The binder covers a patch of loops and adjoining strands on a MaoC-like domain-containing protein from Mycobacteriales, a surface that offers arginines, prolines, aromatic rings and exposed backbone.

Target sequence: MNATPPSPSVYAEDFTPGQIHKLGDHTVSKAELVDFATRWDAQWFHIDEDAANQGHFRGLIASGVHTIAIAQRLLTQTMLNQWAVIAGLGFDKVRFPAPVRPGNVLTGTAQIAEITLDGTRGRVKIEMRLTDQDDHTVLYAELTIVMWQREQATTPSGGFN

Starting minibinder, 92 residues: SGSIAKILEALKKAASPETVKVVEELLNAMLKTKDEDEKQGLFDNISQILTTIYMDDKKIQKQIQEIVTAYFEDPSLSAETIIAAWAKIVSN

Structure prediction before any mutation:
Amino acid sequence: MNATPPSPSVYAEDFTPGQIHKLGDHTVSKAELVDFATRWDAQWFHIDEDAANQGHFRGLIASGVHTIAIAQRLLTQTMLNQWAVIAGLGFDKVRFPAPVRPGNVLTGTAQIAEITLDGTRGRVKIEMRLTDQDDHTVLYAELTIVMWQREQATTPSGGFN
Amino acid sequence: SGSIAKILEALKKAASPETVKVVEELLNAMLKTKDEDEKQGLFDNISQILTTIYMDDKKIQKQIQEIVTAYFEDPSLSAETIIAAWAKIVSN
């Protein structure tokens, strides 16, 4: 097998704290919502529409884990695939202040909250948000990514005058 | 508290008795907790339920989102302040 790692175009020092990046949209179909939950989070209000209609959510809602996966997909597609990523360090917070329902259109943003550079690597803290078509915040999450810095220039050999 | 009583009175007109009882338990837990992570989780649960109960009222929906934004911008807001804001929204 002949696979070459992709070359990144974005490095840790390329960001400025406060930058807001648009991540695009994702429409949550009923089929996607039920299929995800049936496999990964099969609580009755995620998979059984008749029962969910009788519950206090008055219908199916997406698993919170599915909502995180949607945010991650949008971030990966728009940003992380271009970045010199070393590792994800995890999530510091994940909040779900509004439910996600079949047919919702979720719009993502990522704000660069903090950058810490050490000369070879950077820690980039990202605040991810998903909002639905009615401006409800359905997800807030904090994610830290470790990235490479660009290789620093060295003094050219033989360049002494 | 008086604000919880106002919320529950409004909810009895808009939700099932079972939903009202769940919200009452969450509100009382939110007032009692000293754990900020628990307070935030309880806030999110209550916010999801209120968003559902008033799903057909665009004015209340906008006001609920304004409370969400305010709490995210100032995590030091007390449970009492948040609950009073919810009470004002649903009692009007």

Binder helix 3 lies across target residues R95 to R101 and the loop holding H56, F57 and R58. Helix 4 also meets target R95 and P97 and reaches H136, T137 and Y140. All structures and binding outcomes here are computed predictions, with no experiment behind them. Each round tests a substitution against the baseline, the best design so far.

In round 1, D to N at binder position 44 makes for a far worse predicted binder. On helix 3, D44 forms a salt bridge with target R95, hydrogen-bonds to the F96 backbone and rests against P97. With asparagine, the binder cannot be placed reliably. The side chains are similar in size, so the lost charge is the likely cause.

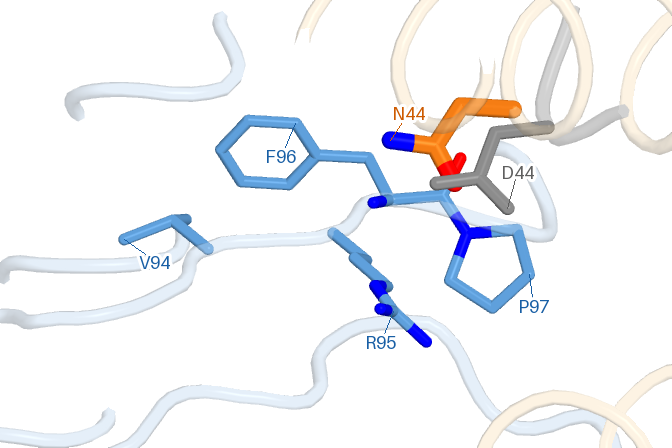
D to N at position 44 near target R95, F96 and P97, with the old side chain gray, the new one orange and target residues blue. Each close-up shows one of several predicted models, with close polar atoms joined by dashes; the text counts only contacts that most of the models share.

In round 2, I to L at position 53 is expected to make the design bind about as well as before. Either side chain on helix 3 only grazes target R58. A new hydrogen bond from the binder's A14 backbone to R58 brings no evident benefit, and I53 stays.

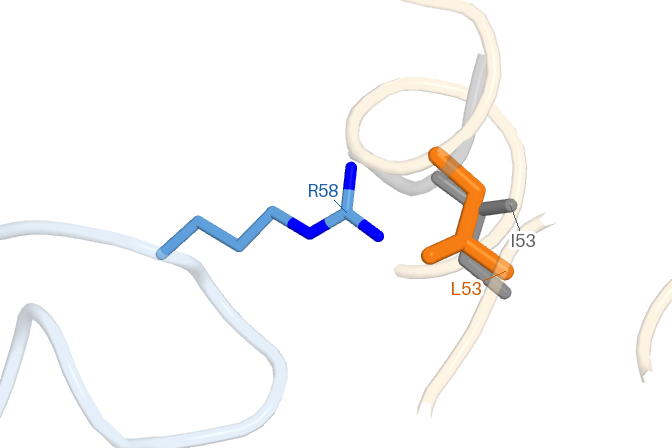
I to L at position 53, beside target R58.

After Q to Y at position 65 in round 3, predicted affinity is far lower. Q65, on helix 4, lies against target D135 and H136 and hydrogen-bonds to T137, including its backbone. The variant has no dependable docked structure, but a rigid ring probably cannot reproduce the amide's bonds.

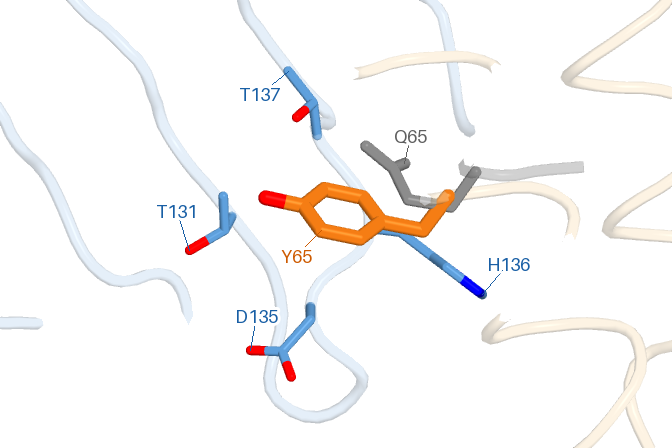
Q to Y at position 65, with target D135, H136 and T137.

In round 4, I to N at position 49 weakens modelled binding. This helix 3 isoleucine leans on target H56. Its replacement leaves the binding geometry uncertain, perhaps because a polar amide covers the histidine ring less well than a hydrocarbon does.

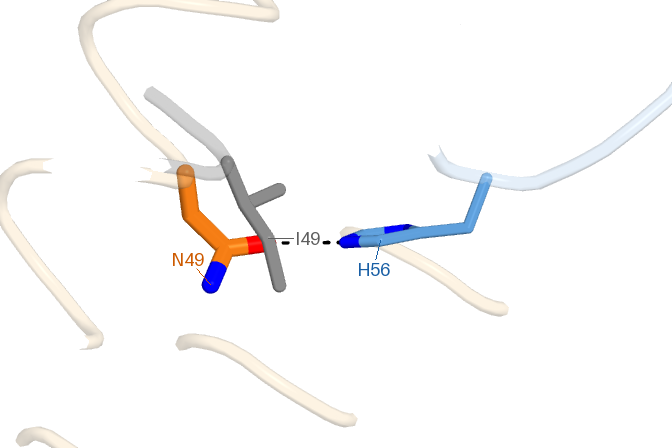
I to N at position 49, beside target H56.

Relative to the baseline, T to Y at position 52 in round 5 sharply lowers predicted affinity. T52, late in helix 3, nestles against target F57 and R58, bonds to R58 through its backbone and hydrogen-bonds to R101. No convincing complex emerges with tyrosine, which may be too large for this site.

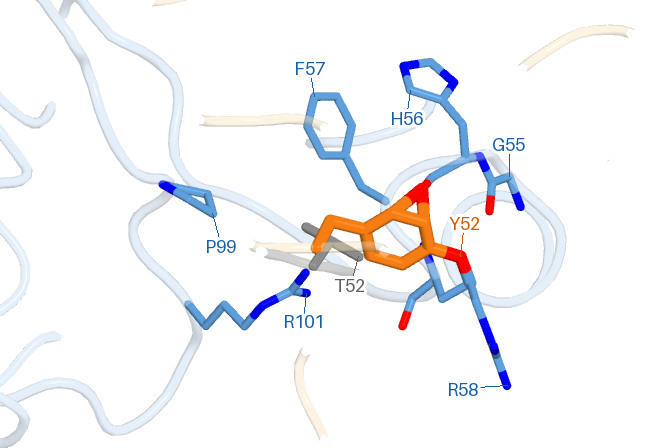
T to Y at position 52, among target F57, R58, P99 and R101.

In round 6, F to W at position 72 makes for an essentially unchanged binder in the prediction. F72, on helix 4, covers target R95, P97 and Y140. Tryptophan leaves P97 and spreads to K93, E127, A141 and E142. The wider reach may merely offset what is lost, and F72 is retained.

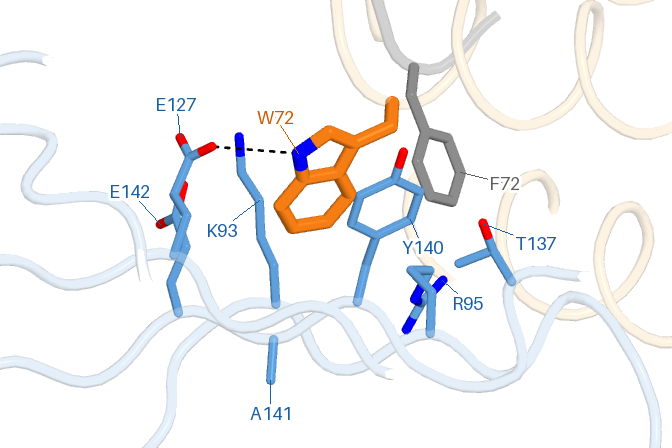
F to W at position 72, with target K93, R95, E127 and Y140.

In round 7, D to R at position 56 is predicted to make the design bind less well. D56, in the loop after helix 3, makes only glancing contact with target R58. The variant's placement is unresolved, but charge acts at a distance, so repulsion between the arginines is plausible.

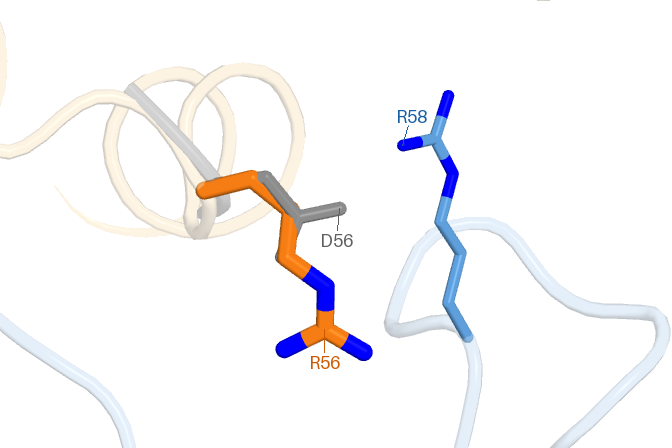
D to R at position 56, beside target R58.

After Q to N at position 48 in round 8, computed affinity is lower. Q48 reaches from helix 3 to hydrogen-bond with the target's F96 backbone while touching F57, A98 and P99. Asparagine yields no trustworthy arrangement. Being a carbon shorter, it presumably holds its amide too far back.

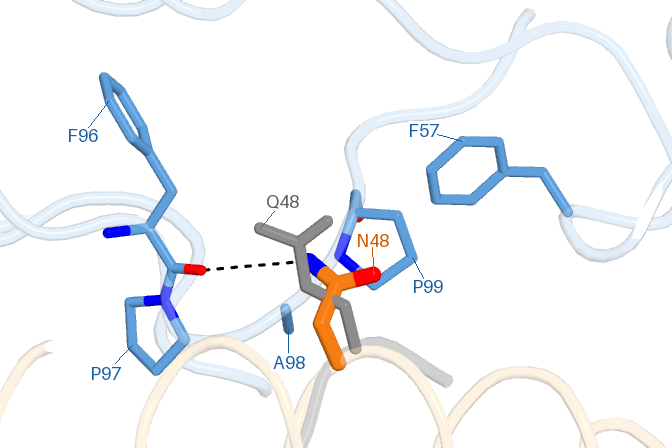
Q to N at position 48, with target F57, F96, A98 and P99.

In round 9, Y to D at position 71 strengthens predicted binding. The helix 4 tyrosine hardly meets target R95, whereas aspartate forms a salt bridge with it. Charge pairing probably explains the gain, although the binder's A14 backbone also bonds to target R58 and its Q65 leaves target D135. D71 enters the baseline.

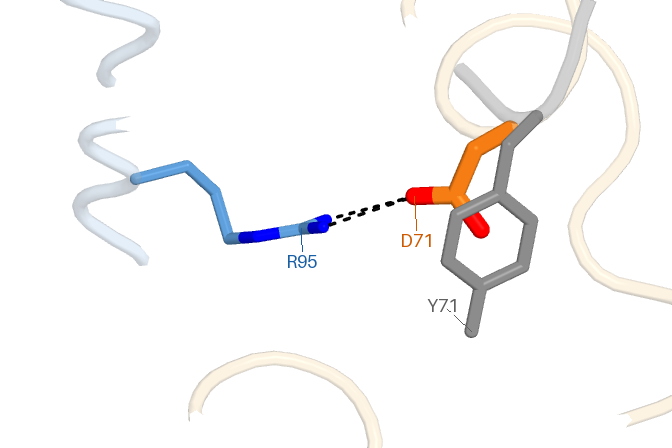
Y to D at position 71, beside target R95.

Against this new baseline, Q to P at position 61 in round 10 lowers expected affinity. A hydrogen bond from helix 4 to target H136 gives way to simple packing. Proline has no polar side chain and can strain a helix, and either property could outweigh the contacts gained elsewhere.

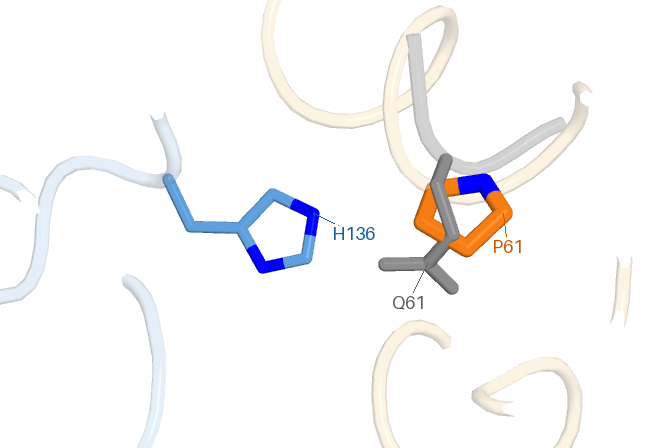
Q to P at position 61, beside target H136.

In round 11, Q to R at position 40 makes for a binder of about the same predicted strength. Both residues reach from helix 3 to touch target R95. Arginine brings a like charge close without apparent cost, which the contacts do not explain. Q40 remains.

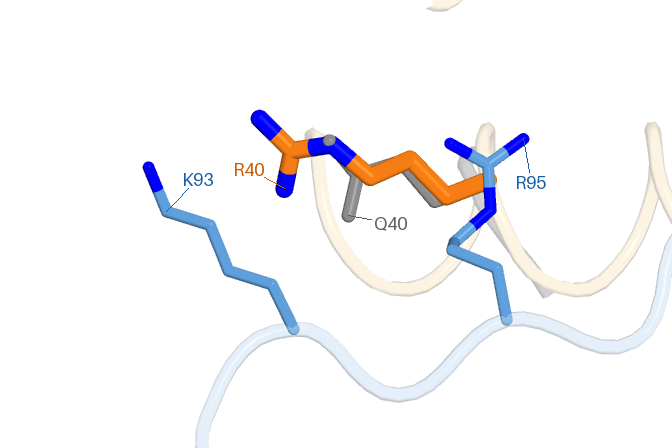
Q to R at position 40, with target K93 and R95.

In round 12, T to F at position 51 is computed to make the design bind better. The helix 3 threonine touches target P99, while phenylalanine spans A98, P99 and H136. Binder K58 also gains a salt bridge with target D134, though binder S47 and Q61 lose hydrogen bonds. The broader nonpolar contact seems to repay those losses, and F51 is carried forward.

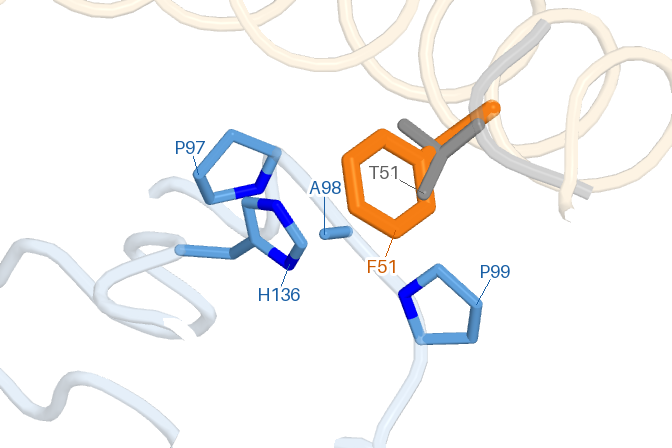
T to F at position 51, with target A98, P99 and H136.

After Q to Y at position 65 in round 13, now alongside D71 and F51, predicted affinity is far lower. Tyrosine sits against target D135 and H136 and bonds to the D135 backbone, giving up glutamine's bond to the T137 backbone. Binder E73 also loses a salt bridge with target R129. As in round 3, the link to T137 appears hard to replace.

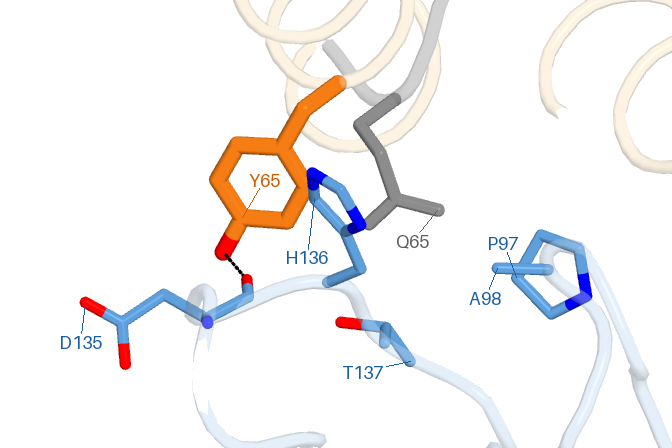
Q to Y at position 65, with target P97, D135, H136 and T137.

In round 14, T to S at position 52 greatly strengthens modelled binding. Serine keeps the contact with target F57 and the hydrogen bond to R101. It adds a bond to the F57 backbone, and its own backbone regains a bond to R58. Nearby, binder I49 reaches target F57, and binder D44 and S47 renew contact with target P97. Removing threonine's methyl group may let helix 3 settle closer. S52 joins the baseline.

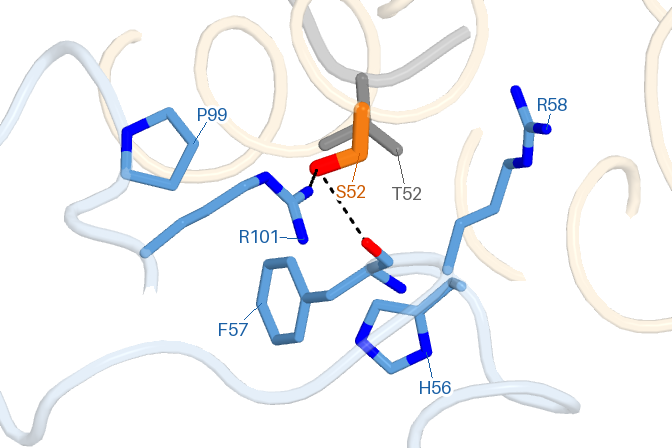
T to S at position 52, among target F57, R58 and R101.

Compared with that baseline, Q to A at position 48 in round 15 steeply lowers computed affinity. Glutamine's bond to the target's F96 backbone and its packing against A98 and P99 disappear, and alanine finds no lasting contact. The binder shifts, losing interactions with target R95, R101 and R58. Together with round 8, this suggests that glutamine's full reach holds helix 3 in register.

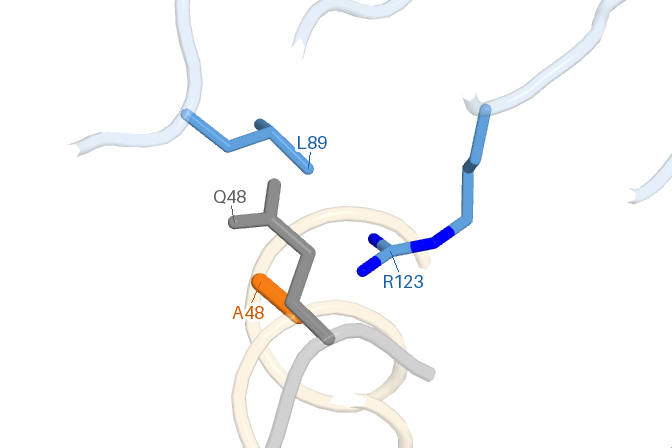
Q to A at position 48, with the old binder superimposed on the new pose near target L89 and R123.

In round 16, D to N at position 44 makes for a far worse predicted binder, as it does in round 1. This time the contacts are interpretable: asparagine keeps the bond to the target's F96 backbone but loses the R95 salt bridge and the packing against R95 and P97. The backbone bond alone seems insufficient, even with D71 available to pair with the arginine.

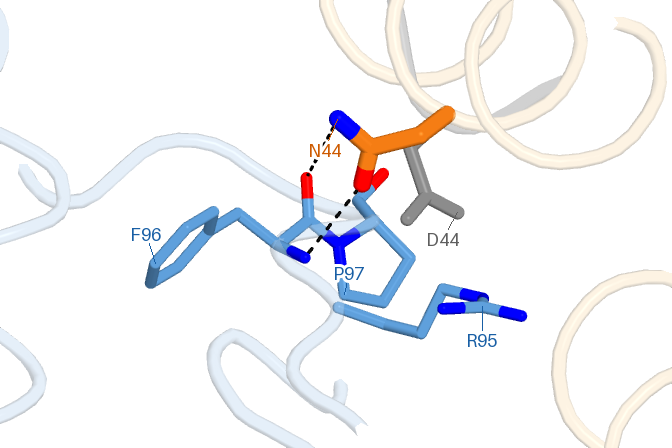
D to N at position 44, with target R95, F96 and P97.

The best design combines T to F at position 51, T to S at position 52 and Y to D at position 71. It has a confidently modelled interface and is predicted to bind far better than the start.

Final sequence: SGSIAKILEALKKAASPETVKVVEELLNAMLKTKDEDEKQGLFDNISQILFSIYMDDKKIQKQIQEIVTADFEDPSLSAETIIAAWAKIVSN

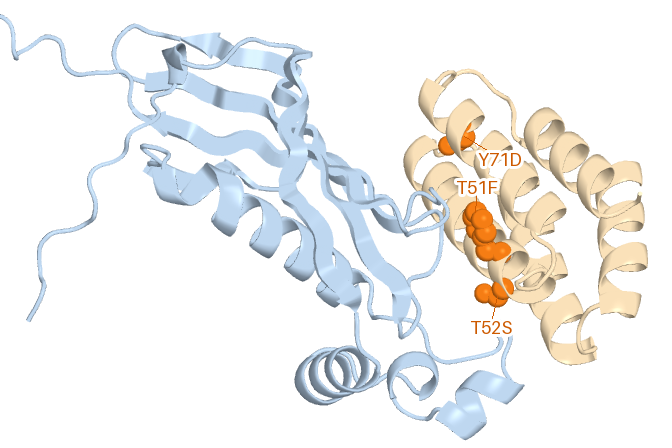
The final complex, with the target pale blue, the binder pale orange and side chains that differ from the start as orange spheres.

For this target, the predictions favor acidic binder residues facing its arginines: D44 and D71 at target R95, and D56 at target R58. They also favor polar side chains sized to meet the target's backbone: Q48 at F96, Q65 at T137 and the small S52 at F57. Nonpolar packing completes the interface, with binder I49 on target H56 and F57, and binder F51 on target A98, P99 and H136.

Binder positions 40, 53 and 72 tolerate the alternatives tried, without predicted gain. The predictions argue against neutralizing position 44, shortening 48, putting asparagine at 49, placing tyrosine at 52 or 65, reversing the charge at 56 or introducing proline at 61.